Target, 2-keto-3-deoxy-L-rhamnonate aldolase: MHGIETLKKRIHEGELVIGVSVPLFTKVEHLKEIWEYDDYGFVSTDSQHGAFNEERLVEFCNAAEGFGIPVIFRIKHTYLTFLVGNLLDLGPSGIEVPQVEEETTVEEAVNYFYYPQIGKRSWGGAARVGVGERSDRLEYSNWWNNRGVLWMQIESLRSVAGAHRLVKEGVDCLSWGPADLSFDREGNPQHPLKTDDDCVAHTVKLLDGTGTRLMVRSYDPDLREKYKDMGVTVLLEAPPTNLHLK

Starting binder, a 123-residue nanobody: DVQLVESGGGLVQAGGSLRLSCAASGFTVSDGDIYWGRQAPGKGREWVSGISGSAGSKYYASSVKGRFTISRDNAKNTLYLQMNNLKPEDTALYYCATFRYSPGDEDRYRSYWGQGTQVTVSS

Backbone model:
Amino acid sequence: MHGIETLKKRIHEGELVIGVSVPLFTKVEHLKEIWEYDDYGFVSTDSQHGAFNEERLVEFCNAAEGFGIPVIFRIKHTYLTFLVGNLLDLGPSGIEVPQVEEETTVEEAVNYFYYPQIGKRSWGGAARVGVGERSDRLEYSNWWNNRGVLWMQIESLRSVAGAHRLVKEGVDCLSWGPADLSFDREGNPQHPLKTDDDCVAHTVKLLDGTGTRLMVRSYDPDLREKYKDMGVTVLLEAPPTNLHLK
Amino acid sequence: DVQLVESGGGLVQAGGSLRLSCAASGFTVSDGDIYWGRQAPGKGREWVSGISGSAGSKYYASSVKGRFTISRDNAKNTLYLQMNNLKPEDTALYYCATFRYSPGDEDRYRSYWGQGTQVTVSS
């Protein structure tokens, strides 16, 4: 059985881990049915490009925890990275920071994602994942620091070309923003990286030996073997379209 | 308007060879990520082999590595799949496809694929 207890380790060991996108306002019974459709390792939900409220995030993450589902939450904007700890208090198992360009953004994310003495995430919050099983502040903070999943999303040619500079201890993946990367390629037609796969292959090469993995938004389960052969071990797919949800 | 037209399929005995062609129009094969897929009767689609844009990196499903070779001719805007040492398990409808992010009102990936060419491998 997969869940938050094993997700970070599976990523670092290079296992193929498949996640599924689930909109925040998806009914709880539909979340469970989606999760059970395939051998998924995580659910991703988003506030960058959709309606978001914190009360719903708490409800979603509480339901997910009841099913053993790790939730990776993409925050609304890069400049809100200083709020990562506050958003984790609402119950996600991990964070994706969008549109990462700068090493200082990575440093800020790590600083607010982890409790002391790795970072300086502030103590508190009754909705935190796993807090009901741990009675001691130092027990929980150590557990979180070894289980929480942190992703830096890259979406530009600059970040692809320099991906190794965005690697830092505590970052589990660089993740992928193919649409904004396409805009950037269209604005830079002389750049040698011409396609999404050119960019993916380049990033995989730069991450070799670093211990940080690449997460790709693959969408389609038919592409798992393609990405595996490219050296990508964490994939985010669209929800199955053939479920008969009540 | 992307069009992909496959040819070169047929009936062949096990151990034999075939070369498939995919003529592309409305899109330049070196500017996109293009691949071969196949679908056997009663089974889901299977990705077989792909070639990346300008870098030309080649990727293969484990079931075909060492037997199949992908290539392209940019001047003819055509993708090829050389299939050697064919097995009955390779029997399928073979199609070429491109998977592109299609920015627009509903930001989503769209697959473009041809009608396919049938490959039948007899034992």

The site had two main parts. One was a target loop, P192 to T195, running into the acidic helical stretch D196, D197 and D198, which faced the nanobody's CDR1 and CDR2. The other ran from Y219 to M230 and met framework residues, Y59 of CDR2 and part of CDR3. Numbering is sequential along each chain rather than by an antibody scheme, so every residue numbered above 123 is the target's.

Nothing was measured in a lab: the structures and the effect of each mutation were all computed.

## Trial 1: S52->G and Y59->H

The first trial looked at S52->G with Y59->H, and the predicted call was much weaker binding than the starting design. S52 had rested against D197 and hydrogen-bonded to D198, while Y59 lay against D229 and M230. The variant could not be placed reliably on the target. Glycine removes the bonding hydroxyl and histidine offers a smaller, more polar ring, so either could have been responsible.

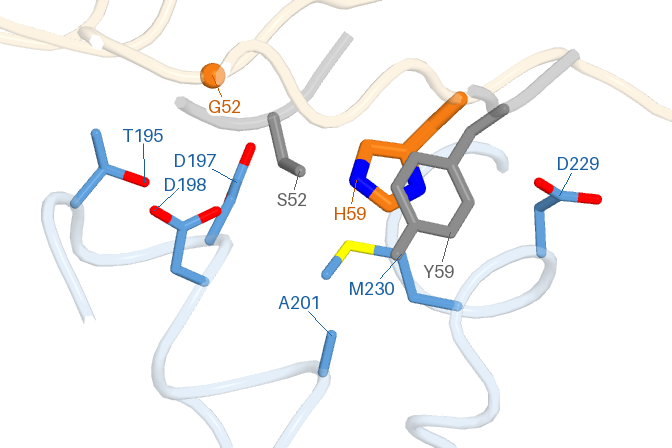
S52->G and Y59->H, with old side chains in gray, new ones in orange and target residues, including D197, D198, D229 and M230, in blue. Dashes in these pictures mark polar contacts in a single prediction; the text goes by what most predictions agree on, which may be fewer bonds.

## Trial 2: G53->R and Y59->H

Following G53->R and Y59->H, the target was expected to be bound far less well than by the starting design. The backbone of G53 had hydrogen-bonded to D198, and again no dependable complex emerged. Arginine might seem suited to an acidic patch, but there may be little room where the backbone approaches so closely. Y59->H, shared with the first trial, could also explain both losses.

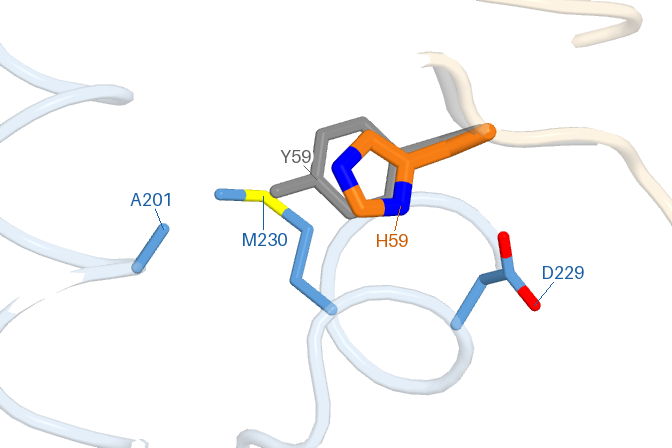
Y59->H near target A201, D229 and M230, with the variant laid onto the earlier design's pose.

## Trial 3: A55->L

With A55->L, predicted affinity improved greatly over the starting design. Alanine had contributed only a backbone hydrogen bond to D198. Leucine kept that bond and added side-chain packing against L193 and D198, probably burying nonpolar surface that a methyl group could not reach. Binder Y35 lost its contact with L223 and binder Y109 its contact with P178, but this became the best design so far.

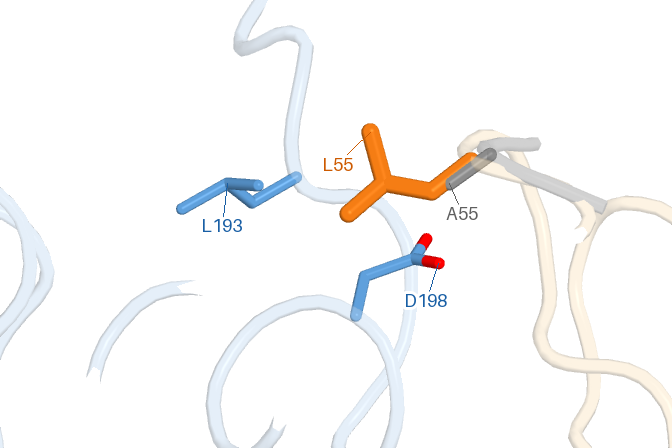
A55->L beside target L193 and D198.

## Trial 4: D107->Y

D107->Y left modelled binding about unchanged and was not kept. The aspartate, in CDR3, had no consistent partner on the target, whereas tyrosine reached A238 and P239. Extra contact at the edge of an interface evidently need not bring a gain.

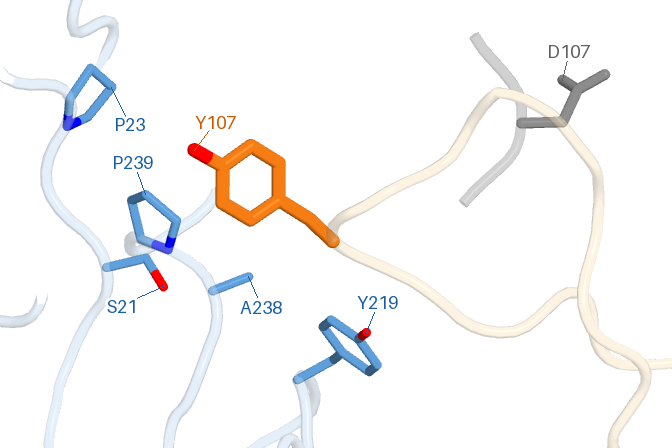
D107->Y near target Y219, A238 and P239, with the old binder laid onto the new pose.

## Trial 5: S54->A and F99->R

The pair S54->A and F99->R seemed to help binding, with a clear predicted gain over the best design so far. Alanine gave up the serine's hydrogen bonds to D198 and to the backbone of P192 and K194, but still touched K194 and kept its own backbone bond to D198. In CDR3, arginine preserved the phenylalanine's packing against L223 and added a hydrogen bond to Y227, despite lying near the positive K226. Binder Y109 also gained a contact with D196.

The new bond to Y227 is a plausible explanation, though this trial could not separate the two mutations. Both were carried forward alongside L55.

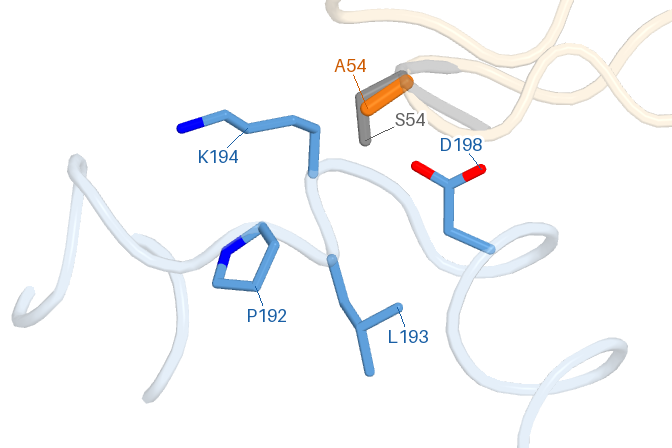
S54->A beside target P192, L193, K194 and D198.

## Trial 6: D31->H and D33->N

If D31->H and D33->N were made, the prediction said, the nanobody would bind far worse. In CDR1, D31 had only grazed K194 and T195. D33 was more involved, nestling against T195 and D197 and hydrogen-bonding to T195 and the D197 backbone.

Removing a negative charge beside D197 sounds helpful, yet the variant had no reliable binding mode. The carboxylate may have accepted hydrogen bonds better than an amide could, although the histidine cannot be cleared of blame.

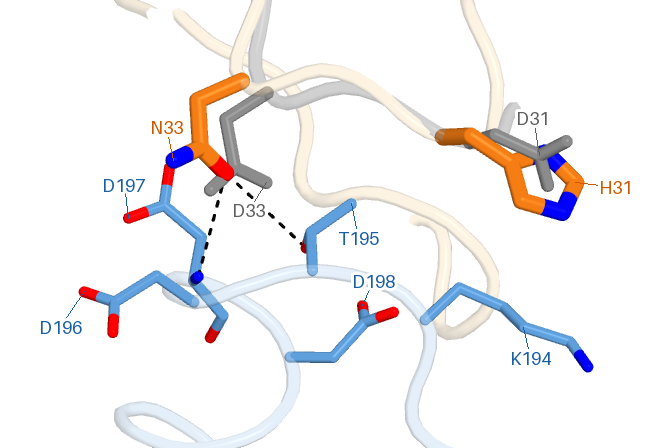
D31->H and D33->N beside the target stretch from K194 to D198.

## Trial 7: Y101->F and D107->Y

Next came Y101->F with D107->Y, and the predicted call was no real change in binding. Phenylalanine sat against A179 just as tyrosine had, suggesting that the hydroxyl was dispensable. Y107 only brushed the target's P23 and Y219, little more than the aspartate had done. Neither mutation was kept.

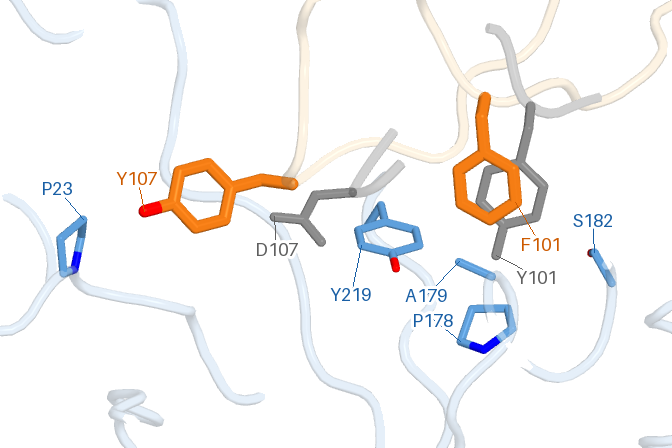
Y101->F and D107->Y with target P23, P178, A179, S182 and Y219.

## Trial 8: D107->Y

Following D107->Y alone, now on the design carrying A54, L55 and R99, the target was expected to be bound about as well as before. Old and new side chains both just skimmed Y219, and binder Y109 lost its contact with D196 at no apparent cost. The aspartate stayed.

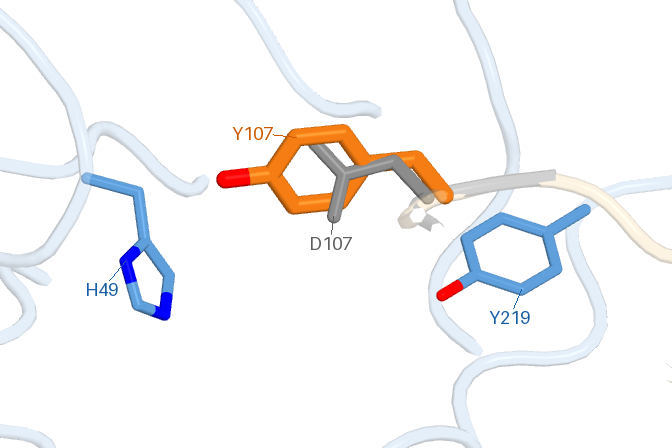
D107->Y with target H49 and Y219.

## Trial 9: L55->H and D107->W

With L55->H and D107->W, computed affinity fell far below that of the best design so far. Histidine retained leucine's contacts with L193 and D198, including the backbone bond. Tryptophan gained packing against the target's S21, Y219, A238 and P239, while binder Y109 left D196, as it had harmlessly in trial 8.

These contacts do not explain the drop. A polar imidazole may be a poor partner for L193, or the bulky indole may have been hard to accommodate.

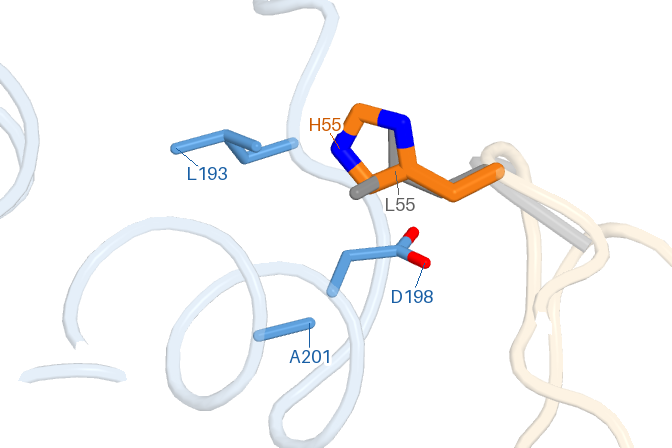
L55->H beside target L193, D198 and A201.

## Trial 10: G32->P and Y59->F

G32->P with Y59->F weakened predicted binding. Position 32 remained in only glancing contact with T195, and phenylalanine still lay against D229 and M230. Binder S62 and Y109 even gained hydrogen bonds, to E225 and D196 respectively, so the contacts offer no clear cause. Proline could have strained CDR1 next to D33, or the tyrosine hydroxyl could have mattered in a less visible way.

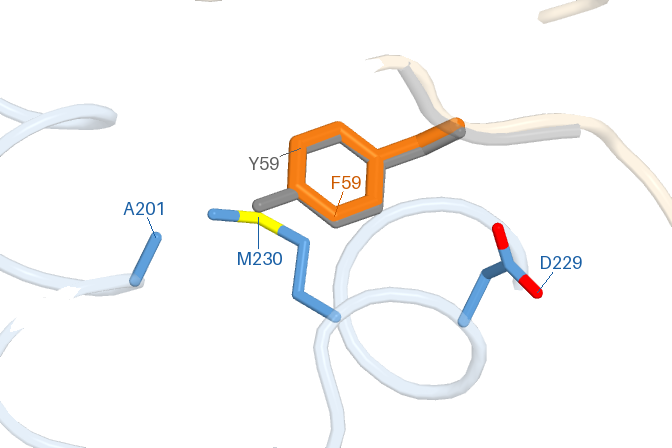
Y59->F beside target A201, D229 and M230.

## Trial 11: G32->S and A54->S

G32->S with A54->S seemed not to matter for modelled binding, and the pair was not adopted. S32 hardly reached T195, like the glycine before it. S54 recovered its hydrogen bonds to D198 and the backbone of P192 and K194, and binder S62 gained one to E225. Such bonds may only repay the cost of taking polar groups out of water. Unless the two mutations cancelled out, position 54 accepted serine and alanine about equally.

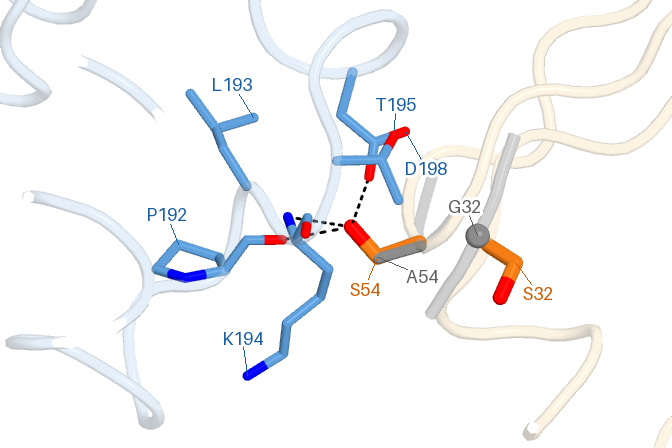
G32->S and A54->S with target P192, K194, T195 and D198.

## Trial 12: Y59->R

If Y59->R was made, the nanobody was predicted to bind far worse than the best design so far. The tyrosine had lain across D229 and M230, and the arginine variant gave no trustworthy placement, despite the prospect of a salt bridge with D229. This single mutation showed that position 59 was sensitive, probably because a flexible, charged chain could not replace the ring's packing. It also made Y59->H a stronger suspect in the first two trials.

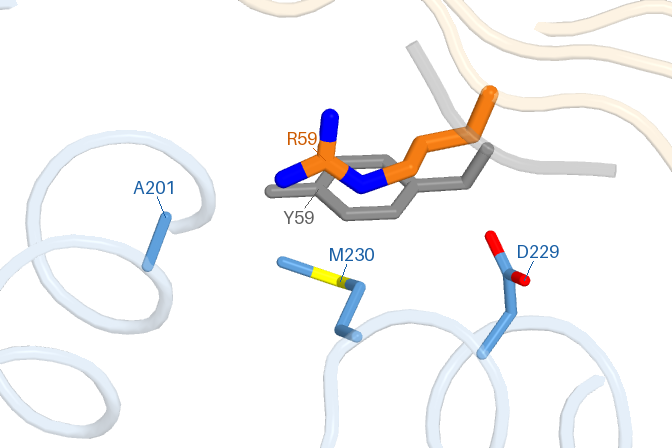
Y59->R near target A201, D229 and M230.

## Trial 13: A54->S and L55->A

This trial looked at A54->S with L55->A, restoring the original CDR2, and the predicted call was reduced binding. Serine regained hydrogen bonds to D198 and the P192 backbone. Alanine at 55 kept its backbone bond but lost the packing against L193 and D198. The added polar contacts apparently could not make up for the missing leucine.

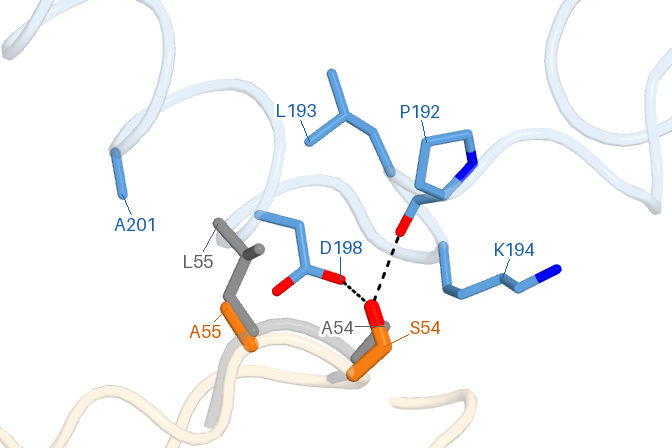
A54->S and L55->A with target P192, L193, K194 and D198.

## Trial 14: S52->D

Following S52->D, the target was expected to be bound much more weakly. Serine had hydrogen-bonded to D198, whereas aspartate, still touching D197, put a negative charge beside that former partner. Nearby, binder D33 lost its packing against T195, G53 its backbone bond to T195, and L55 its contact with L193. Repulsion from the acidic patch probably unsettled this whole part of the interface.

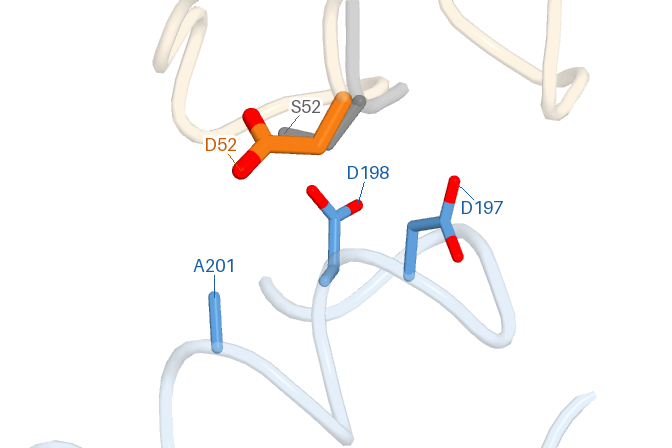
S52->D beside target D197, D198 and A201.

## Trial 15: D33->Y and S57->F

With D33->Y and S57->F, predicted affinity dropped sharply from the best design so far. D33 had bonded to T195 and the D197 backbone, while S57 in CDR2 had scarcely met A201. No convincing complex was found for the variant. A large ring probably fitted poorly in the aspartate's place, which would agree with trial 6, but position 33 was never changed alone.

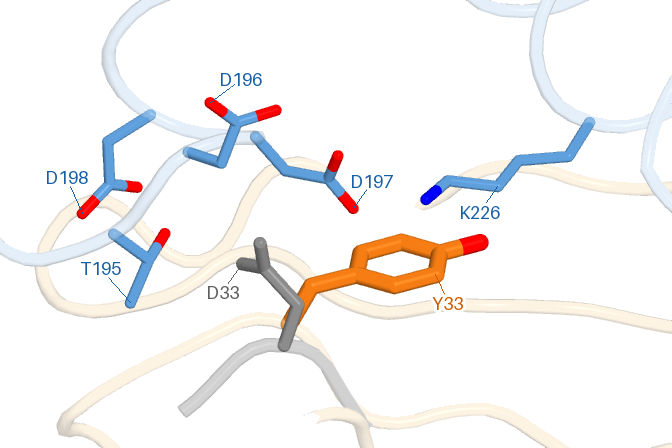
D33->Y near target T195, D196, D197 and D198, with the variant laid onto the earlier design's pose.

## Trial 16: L55->A

L55->A alone weakened computed binding. The backbone bond to D198 survived, but the packing against L193 and D198 disappeared, and a new hydrogen bond from binder S62 to E225 did not compensate. This supported the reading of trial 3, and suggested that losing leucine was enough to account for trial 13.

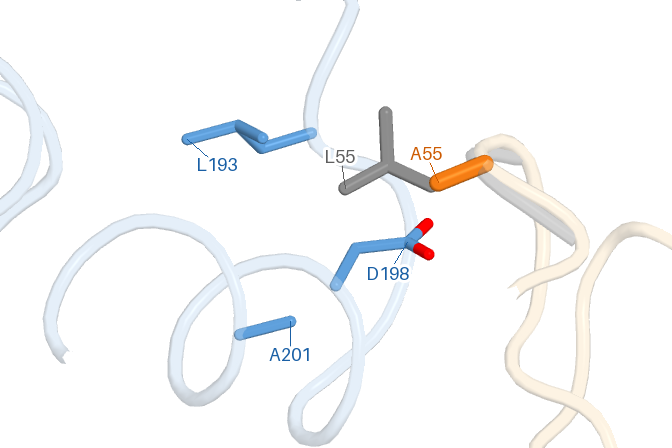
L55->A beside target L193, D198 and A201.

## The final design and what the target wants

The best design overall came from trial 5. It carried S54->A, A55->L and F99->R, had a confidently modelled interface, and was predicted to bind far better than the start.

Final sequence: DVQLVESGGGLVQAGGSLRLSCAASGFTVSDGDIYWGRQAPGKGREWVSGISGALGSKYYASSVKGRFTISRDNAKNTLYLQMNNLKPEDTALYYCATRRYSPGDEDRYRSYWGQGTQVTVSS

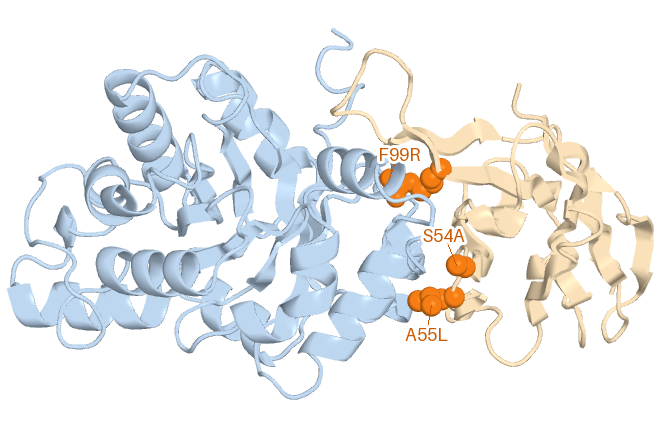
The whole final complex, with the target in pale blue, the binder in pale orange and side chains that differ from the start as orange spheres.

The predictions favor a CDR2 that meets the target's D198 with neutral hydrogen-bond donors: serine at 52 and the backbone of residues 53 to 55. Leucine at 55, covering L193, is the best-supported gain, while either alanine or serine appears to serve at 54. D33 and G53 look worth keeping, though the evidence comes from paired mutations.

On the other half of the site, they favor tyrosine at 59 against D229 and M230, and probably arginine at 99 reaching L223 and Y227. The framework adds salt bridges from R45 to D222 and from K65 to D229, plus packing by W47, none of which was tested. Either tyrosine or phenylalanine seems acceptable at 101, and tyrosine at 107 offers no predicted benefit.

The clearest things to avoid are a negative charge at 52, arginine at 59 and shrinking 55 to alanine. Histidine at 55 or 59, phenylalanine at 59, proline at 32 and tryptophan at 107 are also suspect, although each was tried only alongside another mutation.